Designing a minibinder for an Agenet-like domain of Macleaya cordata

This site on the Agenet-like domain of Macleaya cordata mixes aromatic rings, acidic and basic side chains, and exposed backbone across its strands and loops. A binder must cover the greasy surfaces while giving the neighbouring polar groups partners to replace the water they lose. Every structure and binding outcome here is a computed prediction, not a measurement.

Target sequence: MEFSRGERVEISIKQKDFYGSYYTGKFLSGVGLNKFLVEYETLRSNRCETSRITDIVDAPNVRPFPPEVKVTDFSLHDIVDAYENDAWWVGTISGIINSTNYYVYFENTGEIFAYPNSDLRVHQELVNGNWVVSHKKGLK

Starting binder, a helical protein of 93 residues: MAWKLRTLALRLLRRLGSMGETPDPKQIRRFKEKVQRFNARYSDFERENPGVADNLEEAFREFVEAADSGDLEAYRERRRELAKELRKFLRKM

Predicted starting complex, target first:
């Protein structure tokens, strides 16, 4: 996957307690073999600093920022990403509180938390250059 | 890495706030595991940033002991105290 400098990307952190995360960032450059230099969009070294954090990450862990998929509501077992703590976290709708608030189950951590629909998005995977809704059963 | 430690602390605080009025053994076991990993990363951070969370380790220990004790008032009190100490830690981050 090739990126232009300044292109908006997402970085997956493949470490214990961070599996299923997508941090929004900006592609800066290639670095040596199969690595990218990126700048995180919202992460800071501490809460008082204004400077963004840069990182050198494995190229396979970087993807383009996904397209927006508008939905009016979510259904039980939908695969979603929940935004919290500077990242999107993959989970599954495990309960519906009302039309604007949902419980999300995170298999990687065993956590269940409530989220407003404004902090949720449809989970997508990039497959052979095409964005697909991952793990969602076919629509009729 | 300070931002990863901050993220883990935020997740611990969030999980703590989602616990019920009585300790659920599965939730407590998973929380203990996360605390252990937090403490491992914290050791490296504390070496470079002494004094940032003097009471946090004790607050973790006291909460776990209360949760395992069967004393529901102690569990609820220690949960509140641990949340307070986590918020203090996060303010210094």

Each mutant is made from the current lead, initially the starting binder, and compared with it. All substitutions are in the binder.

1. Under Arg14Glu and Arg15Ile, predicted affinity goes down sharply, and no reliable complex emerges. In the starting binder's first helix, Arg14 forms a salt bridge with target Glu84 and hydrogen-bonds to the backbone of target Ala114, while Arg15 pairs with target Glu111. Removing both positive charges and adding a negative one probably suits this acidic patch poorly.

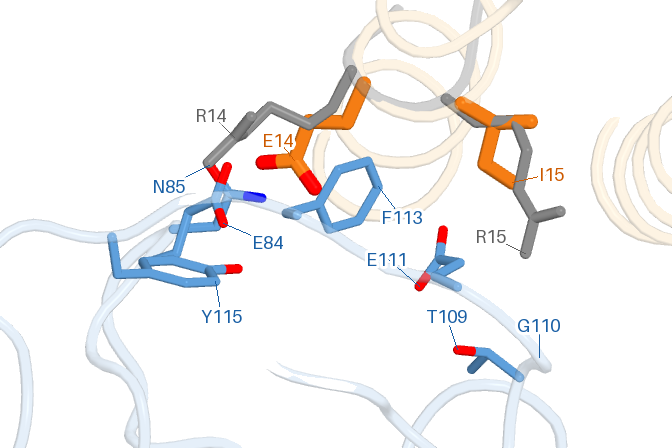
Arg14Glu and Arg15Ile laid onto the earlier pose near target Glu84, Glu111 and Phe113, with old side chains gray, new ones orange and target residues blue. Only one of the repeated predictions is pictured each time, with dashes for its possible hydrogen bonds; a bond that most other predictions lack is treated as absent in the text.

2. Bearing Leu12Arg and Met93Ile, the binder is predicted to bind more strongly. Leu12 has no lasting contact, whereas Arg12 reaches from the first helix to form a salt bridge with target Glu111. The terminal residue keeps its backbone hydrogen bond to target Arg47. The new charge pair is a plausible cause, though untested alone. This mutant becomes the current lead.

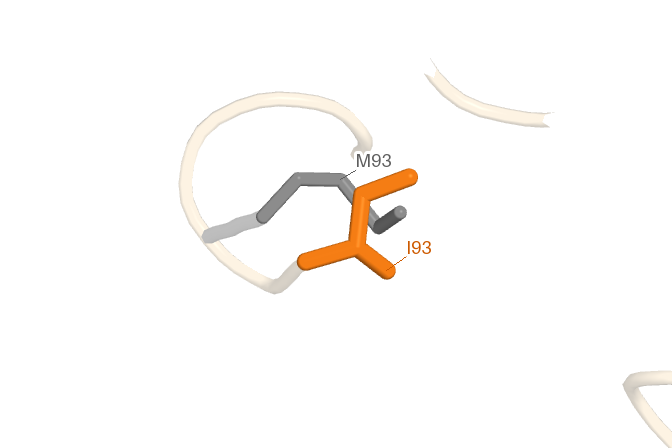
Met93Ile, with no target residue near enough to draw.

3. Introducing Lys4Glu, Arg6Asn and Leu8Met is expected to lower binding greatly, leaving no trustworthy pose. In the current lead's first helix, Lys4 hydrogen-bonds to target Gln15, Arg6 to the backbone of target Arg44, and Leu8 rests against target Asp17 and Phe18. Charge reversal and shorter reach may both disturb this grip on the target's loops.

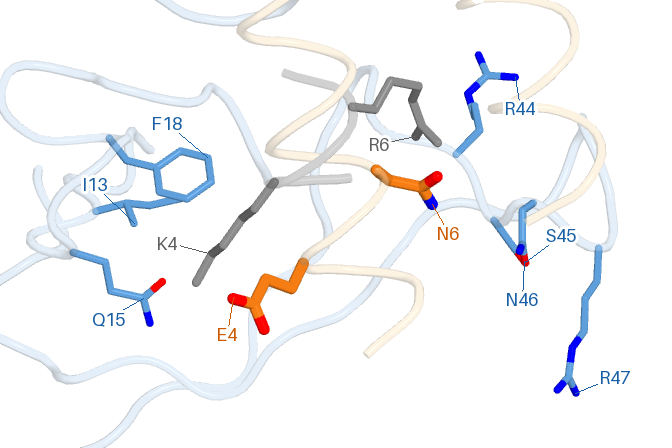
Arg6Asn and Lys4Glu beside target Gln15, Phe18 and Arg44.

4. What Arg15Met, Arg30His and Lys34Asn do to predicted binding is improve it. Met15 still touches target Glu111 and Phe113, and His30, in the second helix, still touches target Gly110. Asn34 gives up lysine's salt bridge with target Asp17 but hydrogen-bonds to the backbone of target Thr109, while binder Arg41 takes up Asp17. This division of labour may suit the site better. All three are carried forward.

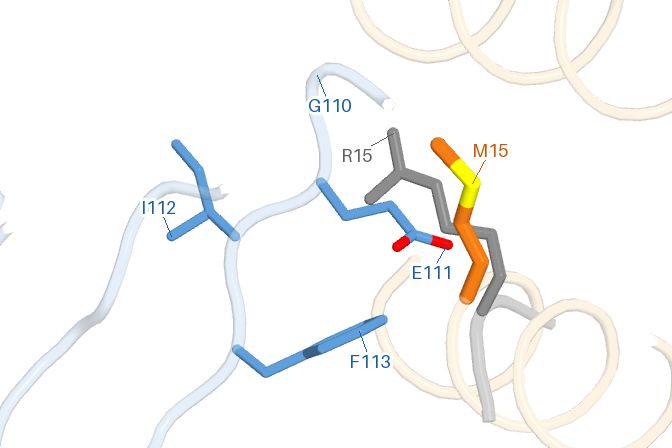
Arg15Met beside target Glu111 and Phe113.

5. Carrying Leu10Ala and Met15Asn, the binder forms a stronger predicted interaction than the current lead does. Ala10 only grazes target Asn85, which leucine leaned against, and Asn15 retains methionine's contacts with target Glu111 and Phe113. Less hydrophobic bulk beside polar groups may help, but no new contact explains the gain. This mutant becomes the current lead.

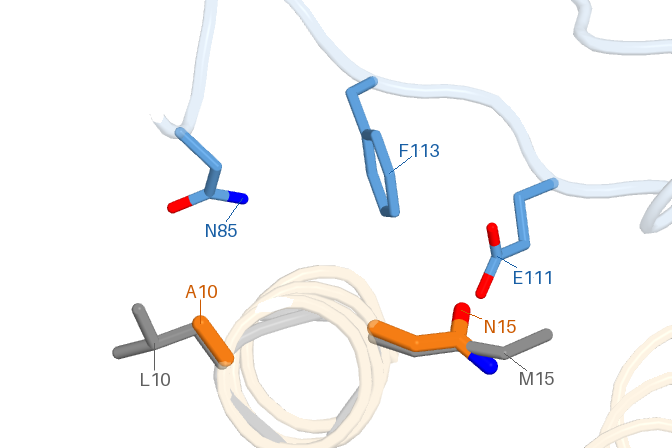
Met15Asn and Leu10Ala near target Asn85, Glu111 and Phe113.

6. Under Asn15Met, Ser18Thr and Lys92Gln, predicted affinity goes down. Met15 keeps the same target neighbours, Glu111 and Phe113, and Thr18 touches that ring as serine does. Position 92, in the fourth helix, has no steady partner either way. The contacts leave the decline unexplained, and the lead stays.

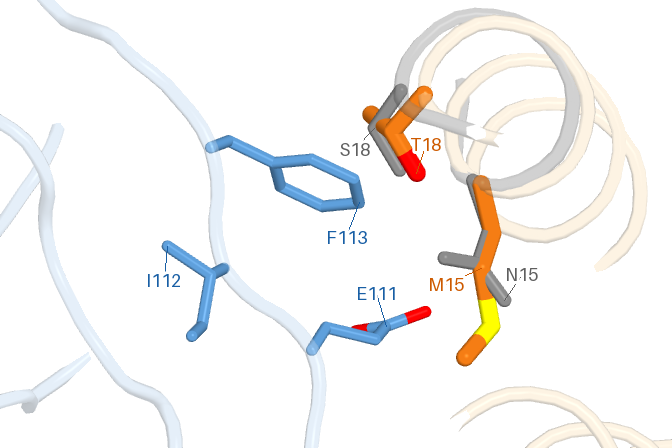
Asn15Met and Ser18Thr beside target Glu111 and Phe113.

7. Bearing Arg14Gly, Asn15Lys and Arg37Gln, the binder is predicted to bind far less strongly. Gly14 loses arginine's bonds to target Glu84 and Ala114 and scarcely reaches target Phe113. Gln37, in the second helix, stays against target Lys16 but loses the salt bridge to target Asp17. Lys15 keeps asparagine's neighbours. The lost charge pairs probably matter, and glycine may also loosen the helix.

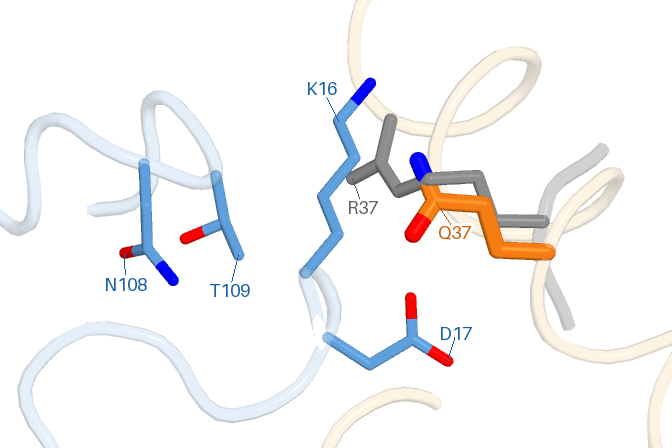
Arg37Gln near target Lys16 and Asp17.

8. Introducing Ala2Leu and Arg91Pro is expected to lower binding greatly. Leu2, near the amino terminus, newly brushes target Asn46, and position 91 trades a glancing contact with target Arg47 for one with target Glu49. Elsewhere, binder Arg6 loses its bond to the target's Arg44 backbone, and binder Arg41 loses target Asp17. Proline, lacking a backbone hydrogen to donate, may distort the fourth helix and shift the fit.

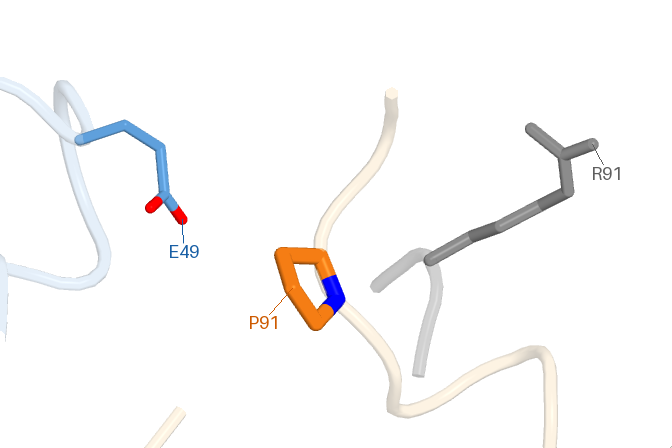
Arg91Pro near target Glu49, with the old binder laid onto the new pose.

9. What Arg41Met and Lys92Gln do to predicted binding is essentially nothing. Met41, in the second helix, gives up arginine's hydrogen bond to target Gln15 and salt bridge to target Asp17, merely grazing Gln15. Gln92 brushes target Arg47. Binder Arg37 still pairs with Asp17, which may make Arg41 dispensable. The lead is unchanged.

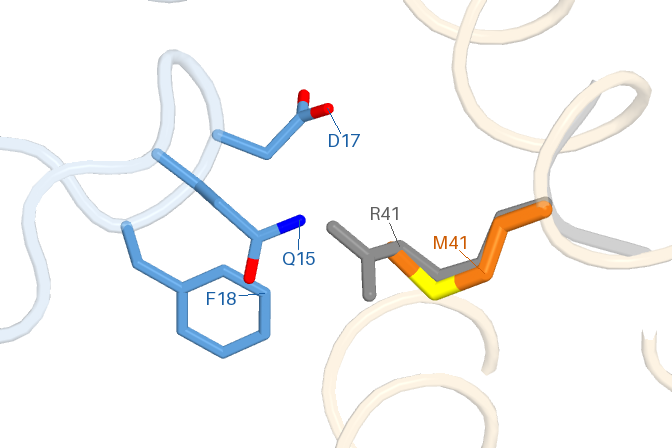
Arg41Met near target Gln15, Asp17 and Phe18.

10. Carrying Thr7Trp, Leu8Met and Arg37Lys, the binder forms a far weaker predicted interaction, with no dependable pose. In the current lead, Thr7 fits against target Phe18 and Trp89, where a bulky indole may lack room. Met8 could also alter the fit against Phe18, and Lys37 keeps the charge facing target Asp17 but changes its geometry. Their effects cannot be separated.

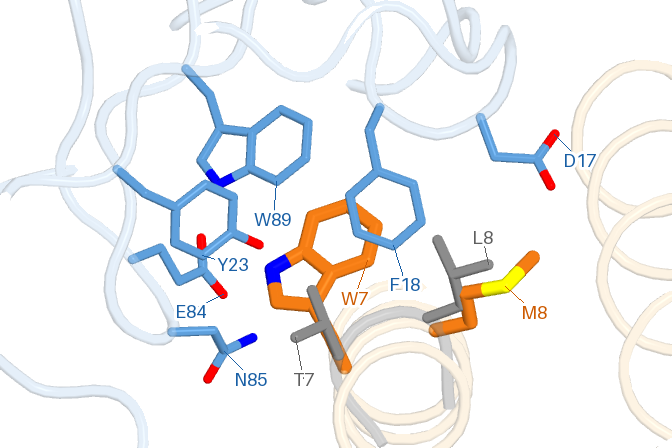
Thr7Trp and Leu8Met near target Asp17, Phe18 and Trp89.

11. Under Met1Leu and Leu8Phe, predicted affinity goes down sharply. Position 1 stays clear of the target, while Phe8 touches target Asp17 and Phe18 just as leucine does. A rigid ring may fit this spot poorly, although the contacts themselves reveal no cause.

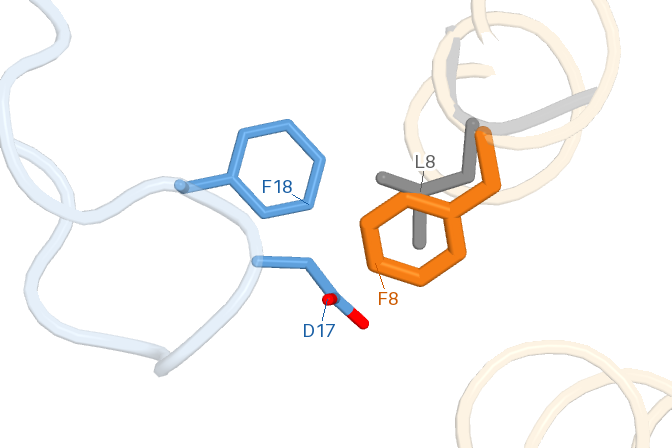
Leu8Phe beside target Asp17 and Phe18.

12. Bearing Glu46Ser and Arg78Lys, the binder is predicted to bind with about the same strength. These positions, in the second and fourth helices, make no lasting target contact before or after, which probably explains the tolerance. Neither substitution is kept.

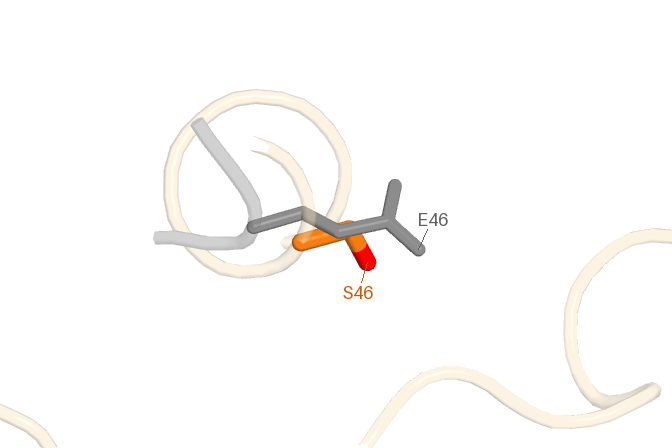
Glu46Ser, with no target residue within drawing range.

13. Introducing Ala2Leu and Arg41Met is expected to leave binding essentially intact. Leu2 settles against target Asn46, while Met41 again gives up the bonds to target Gln15 and Asp17. Because Leu2 is tolerated here, proline becomes the likelier cause of the decline in mutant 8. The current lead remains.

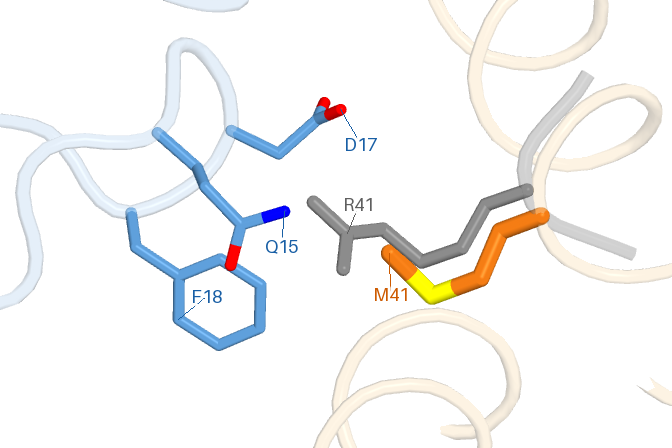
Arg41Met beside target Gln15 and Asp17.

14. What Lys4Tyr and Arg6Asp do to predicted binding is reduce it. Tyr4 keeps contact with target Phe18 but loses target Ile13 and the hydrogen bond to target Gln15. Arg6 bonds to the backbone of target Arg44 and Ser45, whereas Asp6 loses touch altogether. A short carboxylate cannot donate hydrogen bonds to backbone carbonyls, which probably contributes.

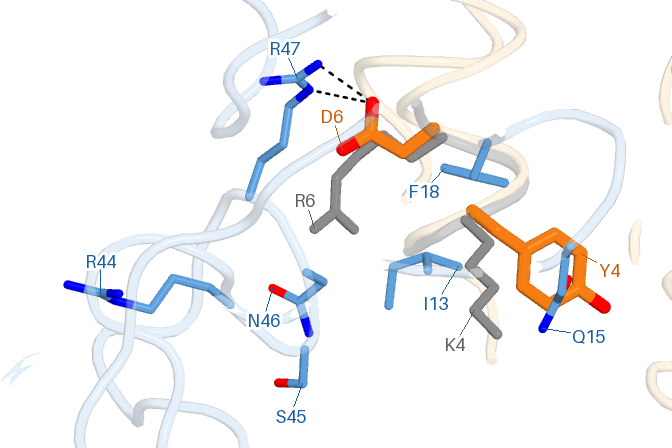
Lys4Tyr and Arg6Asp near target Ile13, Gln15, Phe18, Arg44 and Ser45.

15. Carrying Arg12Asn and Arg37Met, the binder forms a far weaker predicted interaction. Asn12 no longer reaches target Glu111, and Met37 touches target Asp17 without pairing with its charge. Binder Asn34 also lets go of target Thr109. A new hydrogen bond from binder Asn15 to Glu111 apparently cannot offset the lost salt bridges.

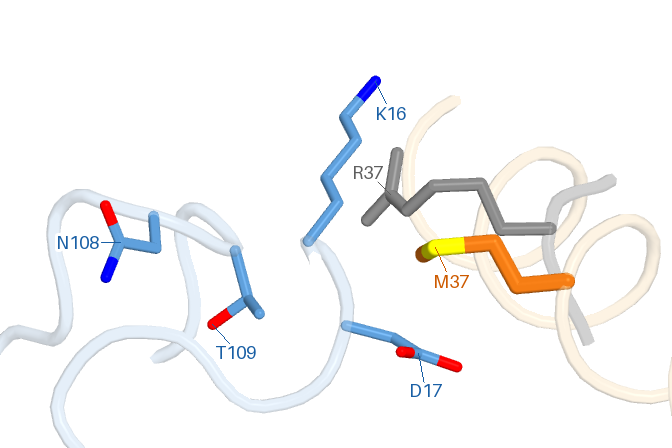
Arg37Met near target Lys16, Asp17 and Thr109.

16. Under Arg6Leu and Arg41Ala, predicted affinity goes down sharply. Leu6 loses arginine's hold on the target loop from Arg44 to Asn46, and Ala41 loses target Gln15 and Asp17. Since methionine is tolerated at position 41, suspicion falls on the missing backbone hydrogen bonds at position 6, though alanine may carry a cost of its own.

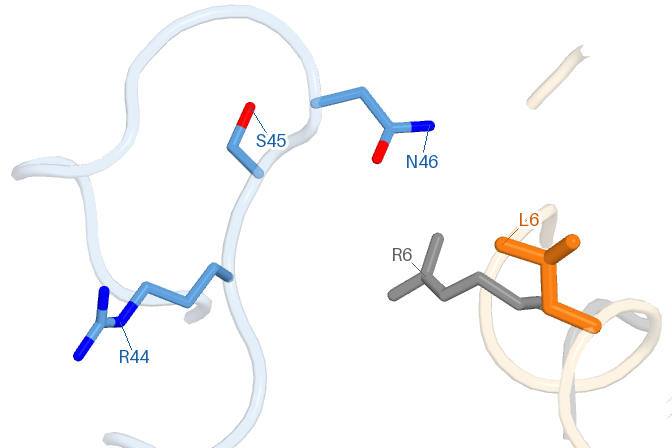
Arg6Leu near target Arg44, Ser45 and Asn46.

17. Bearing Lys4Pro, Arg14Leu and Arg37Trp, the binder is predicted to bind far less strongly, and no credible pose is found. None of the new side chains can reproduce the old polar bonds to target Gln15, Glu84 and Asp17, respectively. Proline may also disturb the start of the first helix.

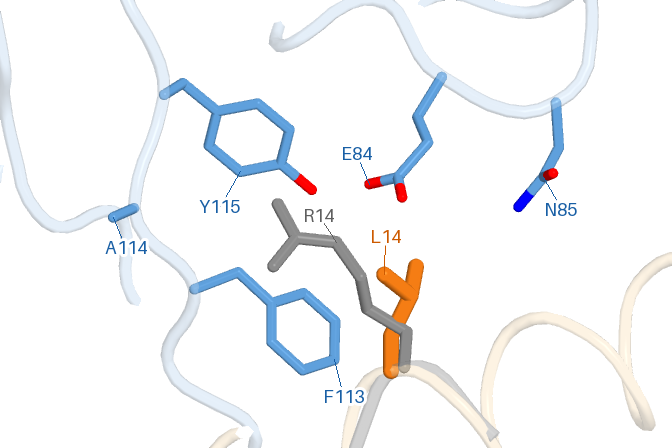
Arg14Leu laid onto the earlier pose near target Glu84, Phe113 and Ala114.

18. Introducing Asn15Met and His30Phe is expected to lower binding greatly. Met15 still touches target Glu111 and Phe113, and Phe30 still touches target Gly110. However, binder Ser18 and Asn34 lose packing against target Phe113 and Thr109, and binder Arg37 sits close to the like charge of target Lys16. The more hydrophobic pair may shift the fit. As in mutant 6, a return to Met15 accompanies a decline, but again with other changes.

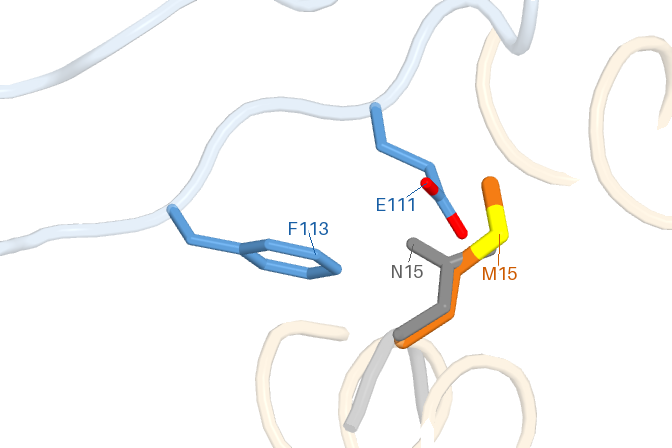
Asn15Met beside target Glu111 and Phe113.

19. What Arg12Ile and Arg41His do to predicted binding is reduce it greatly. Ile12 loses the salt bridge to target Glu111, and His41 only skims target Gln15 and Asp17. As in mutant 15, binder Asn15 gains a hydrogen bond to Glu111 while binder Asn34 releases target Thr109. The shared pattern suggests that Arg12 helps hold this part of the interface in place.

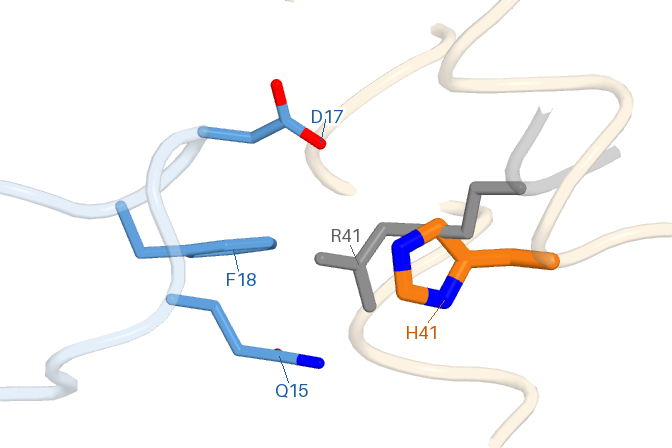
Arg41His near target Gln15 and Asp17.

The best design is mutant 5, whose predicted binding is far better than the starting binder's and whose interface is modelled with confidence. It carries Leu10Ala, Leu12Arg, Arg15Asn, Arg30His, Lys34Asn and Met93Ile.

Final sequence: MAWKLRTLAARRLRNLGSMGETPDPKQIRHFKENVQRFNARYSDFERENPGVADNLEEAFREFVEAADSGDLEAYRERRRELAKELRKFLRKI

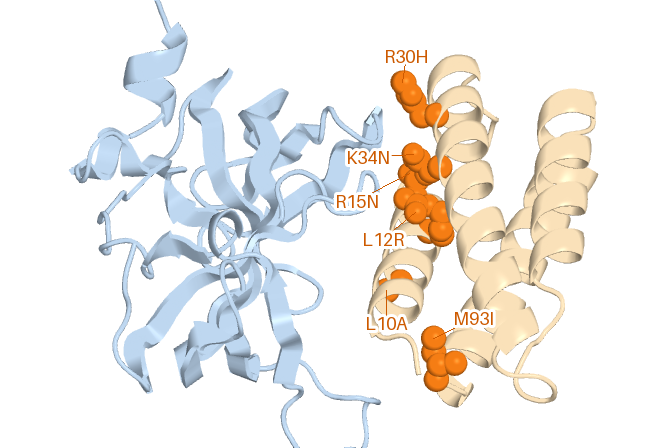
The whole final complex, with the target pale blue, the binder pale orange and side chains that differ from the start as orange spheres.

The predictions favor a binder that meets the target's acidic groups with arginine: binder Arg11 and Arg12 at Glu111, Arg14 at Glu84, and Arg37 at Asp17. They also favor long hydrogen-bond donors, with binder Lys4 reaching target Gln15 and Arg6 reaching the backbone of target Arg44 and Ser45. Binder Arg41 appears less important, since methionine can replace it.

Nonpolar contact comes from binder Trp3, never varied, against target Ile13, Tyr23, Leu43 and Ile53, and from the modestly sized Thr7 and Leu8 against target Phe18. Along the target's Thr109 to Phe113 stretch, the predictions favor polar residues, namely binder Asn15, Ser18, His30 and Asn34, and they accept a small alanine at position 10.

They argue against removing the positive charge at binder positions 4, 6, 12, 14 or 37, adding aromatic bulk at 7, 8 or 30, and placing proline in the helices. Because every mutant combines substitutions, these preferences are inferred from patterns across mutants, and none is established for a single residue.